The target is a DUF6968 domain-containing protein from Gammaproteobacteria.

Target sequence: MTDIFIERRLTLQNSGEVCVRLFRPTLDDVDYRCDVHIDWPDRQQRLHVFGIDAVQALFLAMQCAHAELLASPEHGSRTLTWLGGYDFGLPLVGALTSSGHGGTYAK

Starting nanobody, numbered sequentially rather than by an antibody scheme: QVQLQESGGGLVQAGGSLRLSCKASGITLSIALTTWYRQAPGKERELVALIAVDGSIATVDSVKGRFTISRDNVQNTVYLEMNNLKPEDTAVYYCNAVNAETLEAYWGQGTQVTVSS

The two are predicted to dock like this:
């Protein structure tokens, strides 16, 4: 296997893990493509994101993965956790600022 | 109360265009992560496009070059401009918005898009 990825493993209550993998961004024509795999015990999700460079592609991939996790039935039922909590530690850009604080990601 | 109202769906011939709207109240989309999803009969719901707070956009490969997501902060509305539509684009399209402080996701009721060959 020649692919390079980074991963996050999340816990499902009483049943196992969800594995999120973000693959090394590669140049595809003029944009960078970042593949995202989300492996649930009962289903698999596969998507691609594009960015103007590899860093943006990876960042957008993290945001897409985060959106998928937050939109999942498992998050809605509060059975999906990371480190025992419902903050999955992935970026949610700009949405972390309120009341004039500098930009931070939610914990 | 948070409400997301999708509109702009309908029946269109292949190759045609539609513009979907997601108008929000009770949540400010300029400071939220907003995502369009679609679900075809008998299939899993799938992400189509998202727009982040800073205006960064991601789209899935199957719609790249055909669909464009955008946001109007004055109207508190997110759009999905759909061009060169294909029968496989037939689905109910849903708007999703995530409150960044609570990490709560809010869903609209969906709008049907049907693309005939």
């Amino acid at each position: 296997m020649t692919d390079i990825f980074i991963e996050r493993r999340l816990t499902l209550q009483n049943s196992g893990e969800v594995c999120v993998r973000l693959f090394r961004p590669t140049l595809d024509d003029v944009d960078y493509r970042c593949d995202v795999h989300i492996d649930w015990p009962d289903r698999q999700q596969r998507l691609h994101v594009f960015g103007i460079d590899a860093v943006q592609a990876l960042f957008l991939a993290m945001q897409c993965a985060h959106a998928e996790l937050l939109a999942s039935p498992e998050h809605g039922s509060r059975t999906l956790t990371w480190l025992g909590g419902y903050d999955f530690g992935l970026p949610l850009v700009g949405a972390l600022t309120s009341s004039g604080h500098g930009g931070t990601y939610a914990k | 109360q948070v409400q997301l109202q999708e509109s702009g769906g309908g029946l269109v011939q292949a190759g045609g265009s539609l513009r979907l709207s997601c108008k929000a109240s009770g949540i400010t989309l300029s400071i939220a992560l907003t995502t369009w999803y679609r679900q075809a009969p008998g299939k899993e719901r799938e992400l189509v496009a998202l727009i982040a707070v800073d205006g960064s956009i991601a789209t899935v490969d199957s719609v790249k070059g055909r669909f464009t997501i955008s946001r109007d902060n004055v109207q508190n509305t997110v759009y999905l401009e759909m061009n060169n539509l294909k029968p496989e684009d037939t689905a109910v399209y849903y708007c999703n918005a995530v409150n960044a402080e609570t990490l709560e996701a809010y869903w609209g009721q969906g709008t049907q898009v049907t693309v005939s060959s």

Every structure and outcome here is a computed prediction, with no binding measurement behind it.

## Design 1: Positions 33 and 57

We begin with L33→V in the binder's CDR1 and I57→T in CDR2, a pair predicted to be neutral. Leucine had rested against target A67 and L92, while the shorter valine reached only L92. Position 57 stayed peripheral, grazing target L60 and now F50 as well. The starting nanobody remained the current lead.

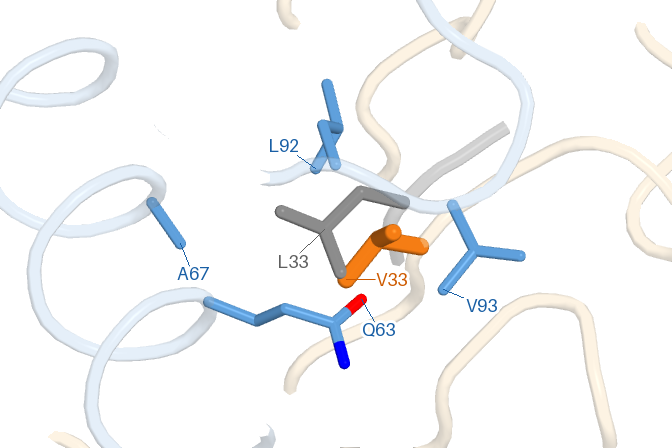
L33→V beside target Q63, A67, L92 and V93, with the old side chain gray, the new one orange and target residues blue. Here and below, any dashes link polar atoms that lie close in one sampled model; some don't hold up in repeat predictions, and the text doesn't count them.

## Design 2: A swap in each CDR

Together, L33→N, L50→G and L103→F came out behind in the prediction. The binder's leucines had all made contact: L33 with target A67 and L92, L50 with target C64, and L103 with target L70, H75 and D87. The variant could not be placed reliably. Disturbed hydrophobic packing is a plausible cause, though no single swap can be blamed.

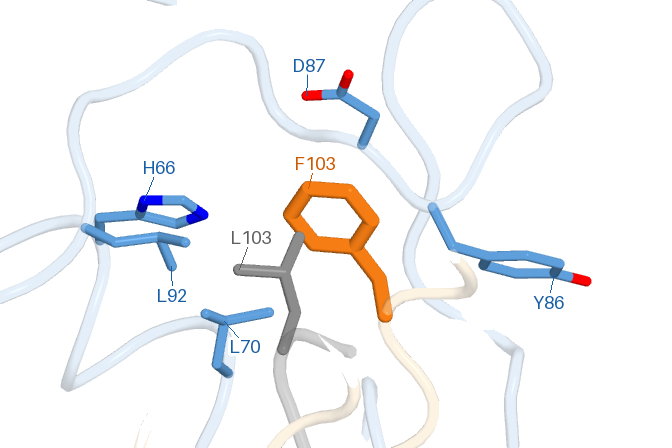
L103→F with target H66, L70, Y86, D87 and L92.

## Design 3: A ring at 31

I31→F, in CDR1, was predicted to be harmless but brought no gain, and it was dropped. Neither side chain made lasting contact with the target, so the extra hydrophobic surface presumably had nothing to cover.

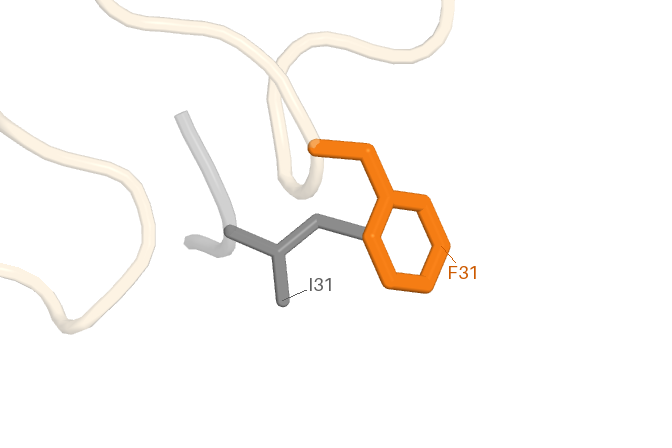
I31→F, with no target residue near enough to draw.

## Design 4: Positions 33 and 53

With L33→M in CDR1 and V53→I in CDR2, the modelled interface improved greatly. Methionine kept leucine's partners, target A67 and L92. Isoleucine still lay against target V93, and their backbones now shared a hydrogen bond. Elsewhere, binder L47, L50 and A58 picked up target C64, Q63 and L60, respectively.

A flexible methionine and a slightly larger branched residue may have let the nanobody settle more closely on the target's helix. The credit belongs to the pair, and both went into the current lead.

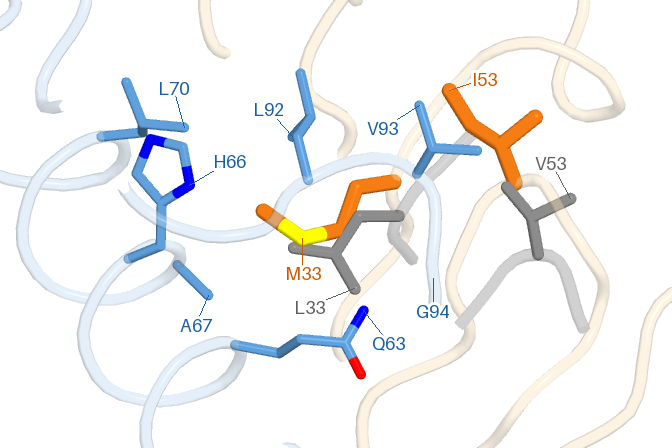
L33→M and V53→I amid target residues including A67, L92 and V93.

## Design 5: Glycine in CDR3

L103→G came out far behind the current lead in the prediction. Binder L103 had hydrogen-bonded through its backbone to target H75, and the variant had no dependable binding position. Glycine can make that same backbone bond, so the likelier explanation is a floppier loop or the loss of hydrophobic bulk.

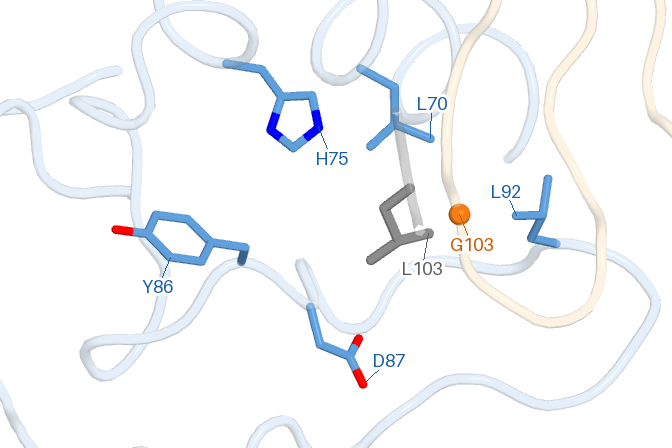
L103→G with target L70, H75, Y86, D87 and L92.

## Design 6: Positions 50 and 96

Next came L50→R in CDR2 with N96→T in CDR3, a combination predicted to be very harmful. Binder L50 had leaned on target Q63, while N96 only brushed target A71. No convincing complex emerged afterward. A long, charged arginine may have been hard to fit against the helix, but it was never tested alone.

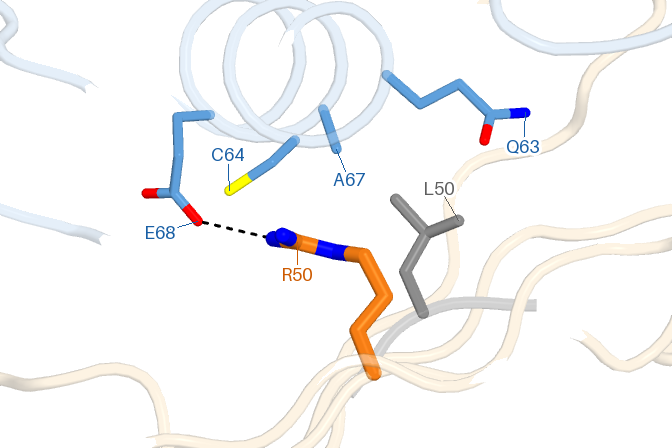
L50→R facing target Q63, C64, A67 and E68.

## Design 7: Valine at 100

The single CDR3 swap A100→V was predicted to be beneficial, and it joined the current lead. Both residues contacted target L92, so valine's additional methyl groups probably filled the space beside that leucine better. The gain came even though binder L50 let go of target Q63.

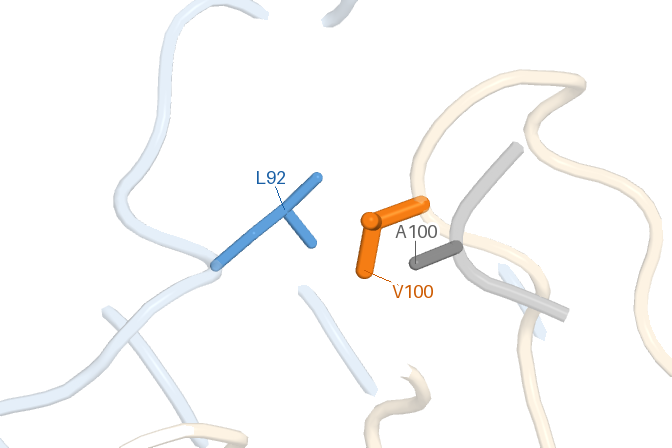
A100→V next to target L92.

## Design 8: Three aromatics

When T35→F, D54→Y and E104→W were introduced, one in each CDR, the modelled interface deteriorated sharply. Binder T35 had merely skimmed target A67, but E104 had formed a salt bridge with target R78. Binder D54 had nestled against target V93 and G94, with hydrogen bonds to the backbone of V93 and L96.

The variant had no trustworthy placement. Crowding by the rings and removal of the acidic groups could each have contributed.

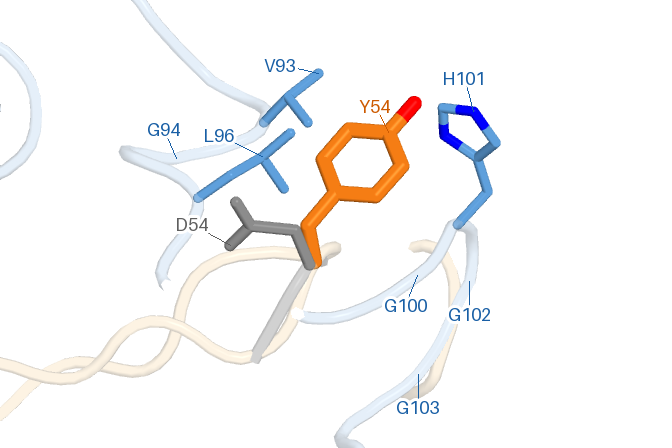
D54→Y, laid onto the earlier design's pose, near target residues including V93, G94 and L96.

## Design 9: Positions 35, 55 and 102

T35→S, G55→V and T102→S, again spanning the CDRs, were predicted to be deleterious. Position 35 still grazed target A67, and position 102 lost its faint touch on target R78. Valine met target L60, where glycine had had no regular partner. The binder also shifted, bringing its I57 onto target L60 and C64 and its T59 onto C64. Notice that new contacts did not guarantee a better design; the shift may have cost more than they supplied.

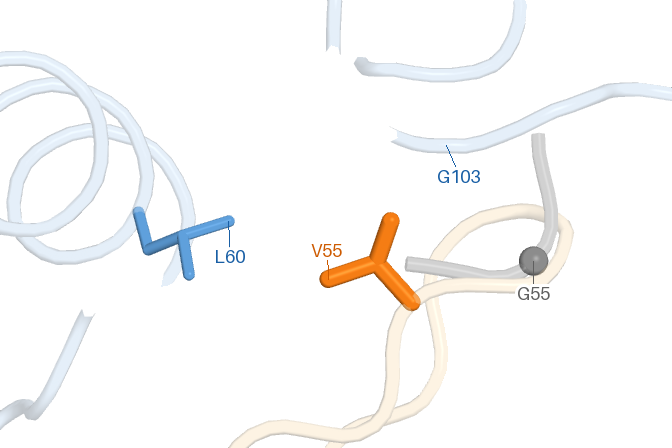
G55→V near target L60 and G103, with the old binder laid onto the new pose.

## Design 10: Positions 55, 100 and 103

Combining G55→N in CDR2 with V100→T and L103→I in CDR3 put this design far behind in the prediction. Position 55 remained unengaged. Threonine kept the contact with target L92, but brought a hydroxyl to a hydrophobic neighbour. Isoleucine lay against target L70 and lacked leucine's backbone hydrogen bond to target H75. Either CDR3 change might account for the loss, and an effect of replacing glycine cannot be excluded.

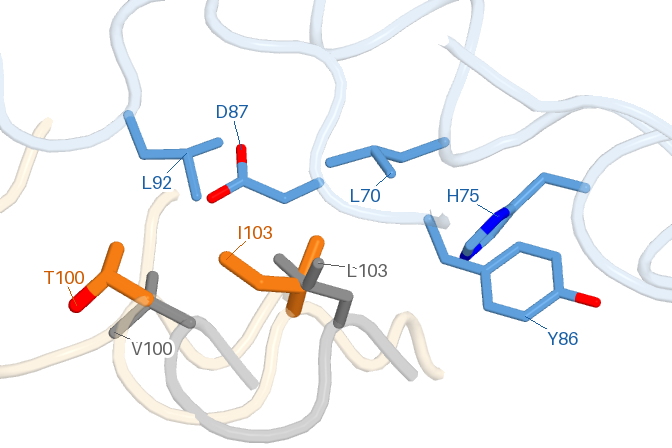
L103→I and V100→T with target L70, H75, Y86, D87 and L92.

## Design 11: A hydroxyl at 105

A105→S, in CDR3, left the modelled interface about as good as before. Alanine had only brushed target L70, whereas serine hydrogen-bonded to its backbone. Such a bond may do little more than replace one with water. The current lead kept its alanine.

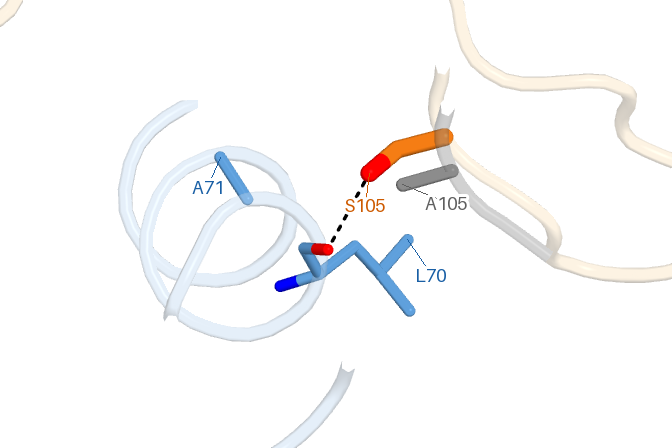
A105→S beside target L70 and A71.

## Design 12: Positions 30, 104 and 105

S30→Y in CDR1, along with E104→D and A105→S in CDR3, came out ahead in the prediction, and all three entered the current lead. Tyrosine reached target A106 from a position where serine had found no steady partner. The shorter aspartate preserved the salt bridge to target R78. Binder S105 only grazed target L70 and A71 this time, and binder L50 regained target Q63.

Because A105→S alone had been neutral, the gain probably involved the tyrosine, the aspartate or both.

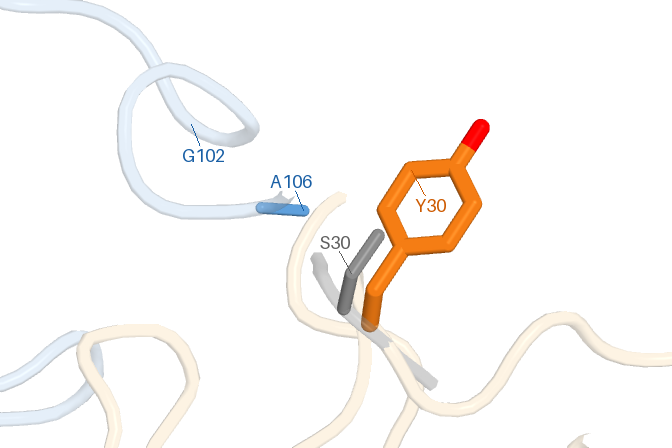
S30→Y near target G102 and A106.

## Design 13: Valine at 31

The prediction for I31→V was neutral, so the current lead stood. Like isoleucine, and phenylalanine earlier, valine formed no persistent contact from this CDR1 position, which probably explains why size mattered so little.

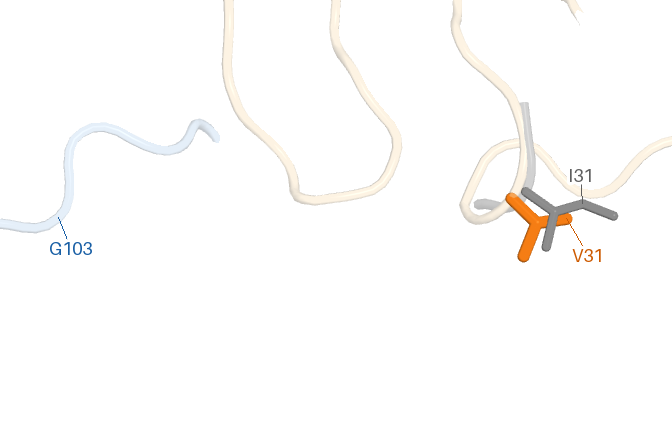
I31→V with target G103.

## Design 14: Alanine at 100

Reversing an earlier CDR3 swap with V100→A was predicted to be harmful. Alanine still met target L92 and added A95, while binder L103 gained target D87. Over in CDR2, however, binder D54 lost its contact with target G94 and its hydrogen bonds to the backbone of V93 and A95. Valine had now beaten alanine in two backgrounds, here perhaps by helping to hold the target's loop where CDR2 could engage it.

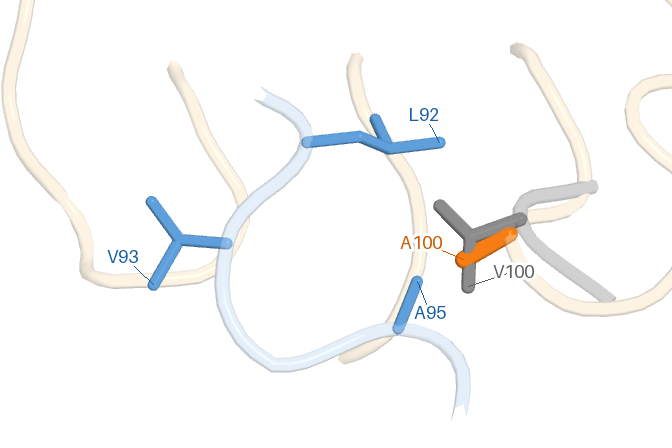
V100→A beside target L92, V93 and A95.

## Design 15: Positions 53 and 100

After I53→H in CDR2 and V100→L in CDR3, the modelled interface deteriorated severely. The old side chains had sat against target V93 and L92, respectively, and the new complex was too uncertain to interpret. Histidine may have been too polar for this hydrophobic stretch, or leucine too long; the pair does not tell us which.

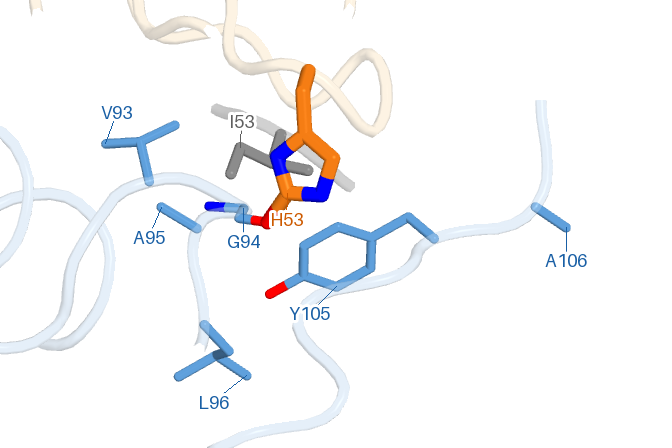
I53→H among target residues including V93, G94, L96 and Y105.

## Design 16: Positions 31, 54 and 102

I31→L, D54→E and T102→V, a modest chemical change in each CDR, were predicted to be strongly deleterious. Position 31 stayed free, and position 102 still skimmed target R78. Binder D54 had hydrogen-bonded to the target backbone at V93, A95 and L96 while touching G94, L96 and Y105. Glutamate instead bonded to the backbone of target G94 and lay against G94 and T97. Binder L50 also lost target Q63, and binder L103 traded target Y86 for D87.

The longer acid is the natural suspect, since an extra methylene can misalign hydrogen bonds, but this design did not isolate it.

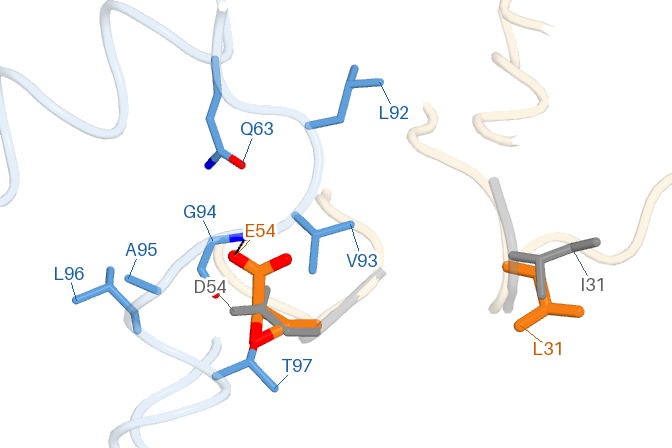
D54→E and I31→L with target Q63 and the stretch from L92 to T97.

## Design 17: An amide at 103

On its own, L103→N in CDR3 fell far behind in the prediction. Asparagine retained the backbone hydrogen bond to target H75 and touched target L70. Where leucine had rested against target Y86, it hydrogen-bonded to that residue's backbone, and binder L50 lost target Q63. Taken with the glycine result, this suggests that leucine's hydrophobic body was worth more than an added polar bond.

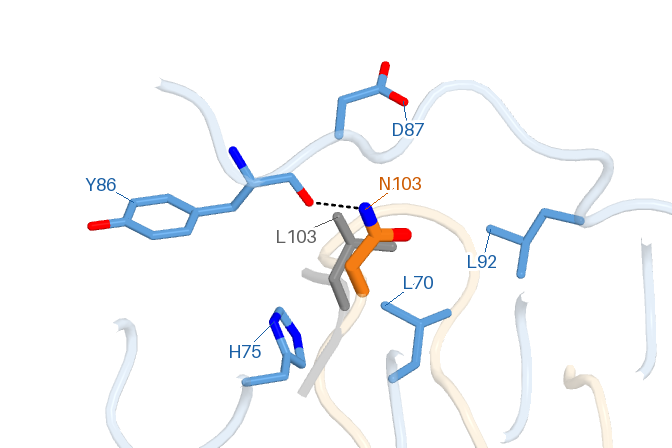
L103→N with target L70, H75, Y86, D87 and L92.

## Design 18: A ring at 33

M33→F, in CDR1, was predicted to be highly harmful. Phenylalanine kept methionine's contacts with target A67 and L92 and added Q63, while binder L103 moved from target Y86 to D87. The contacts alone do not explain so large a drop, though a rigid ring may have fitted poorly where aliphatic chains had been accommodated.

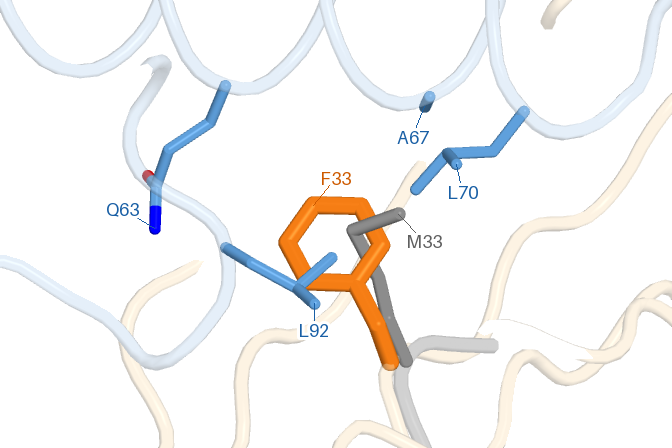
M33→F amid target Q63, A67, L70 and L92.

## What the predictions favor

The best overall was design 12, which carried S30→Y, L33→M, V53→I, A100→V, E104→D and A105→S. It came out far ahead of the starting nanobody in the prediction, and its interface was modelled with confidence.

Final sequence: QVQLQESGGGLVQAGGSLRLSCKASGITLYIAMTTWYRQAPGKERELVALIAIDGSIATVDSVKGRFTISRDNVQNTVYLEMNNLKPEDTAVYYCNAVNVETLDSYWGQGTQVTVSS

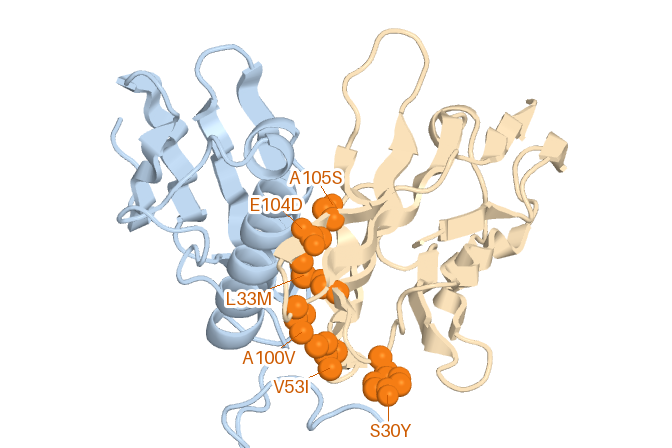
The whole final complex, with the target pale blue, the binder pale orange and the side chains that differ from the start shown as orange spheres.

So what does this target want? The predictions favor moderately sized, nonaromatic hydrophobic side chains against its helical A67 and its loop residues L92 and V93. On the binder, that means methionine at 33 and isoleucine at 53, supported as a pair, and valine at 100, supported by itself. They also favor leucine at 103, beside target H75 and Y86.

Around that core, the preferred binder has aspartate at 54 to meet the target's loop backbone, and an acid at 104 for target R78. Tyrosine at 30 may usefully extend the interface. Binder Y37, L47, L50 and W107 lie along the target's helix, and binder K64 pairs with target D31, although the framework residues were never varied.

The predictions argue most directly against phenylalanine at binder position 33, alanine at 100, and glycine or asparagine at 103. Combined swaps suggest caution about replacing L50 or G55, lengthening D54, or making 53 or 100 polar. Position 31 offered little either way. Above all, the predictions favor a close hydrophobic fit and well-aligned backbone hydrogen bonds over simply adding contacts.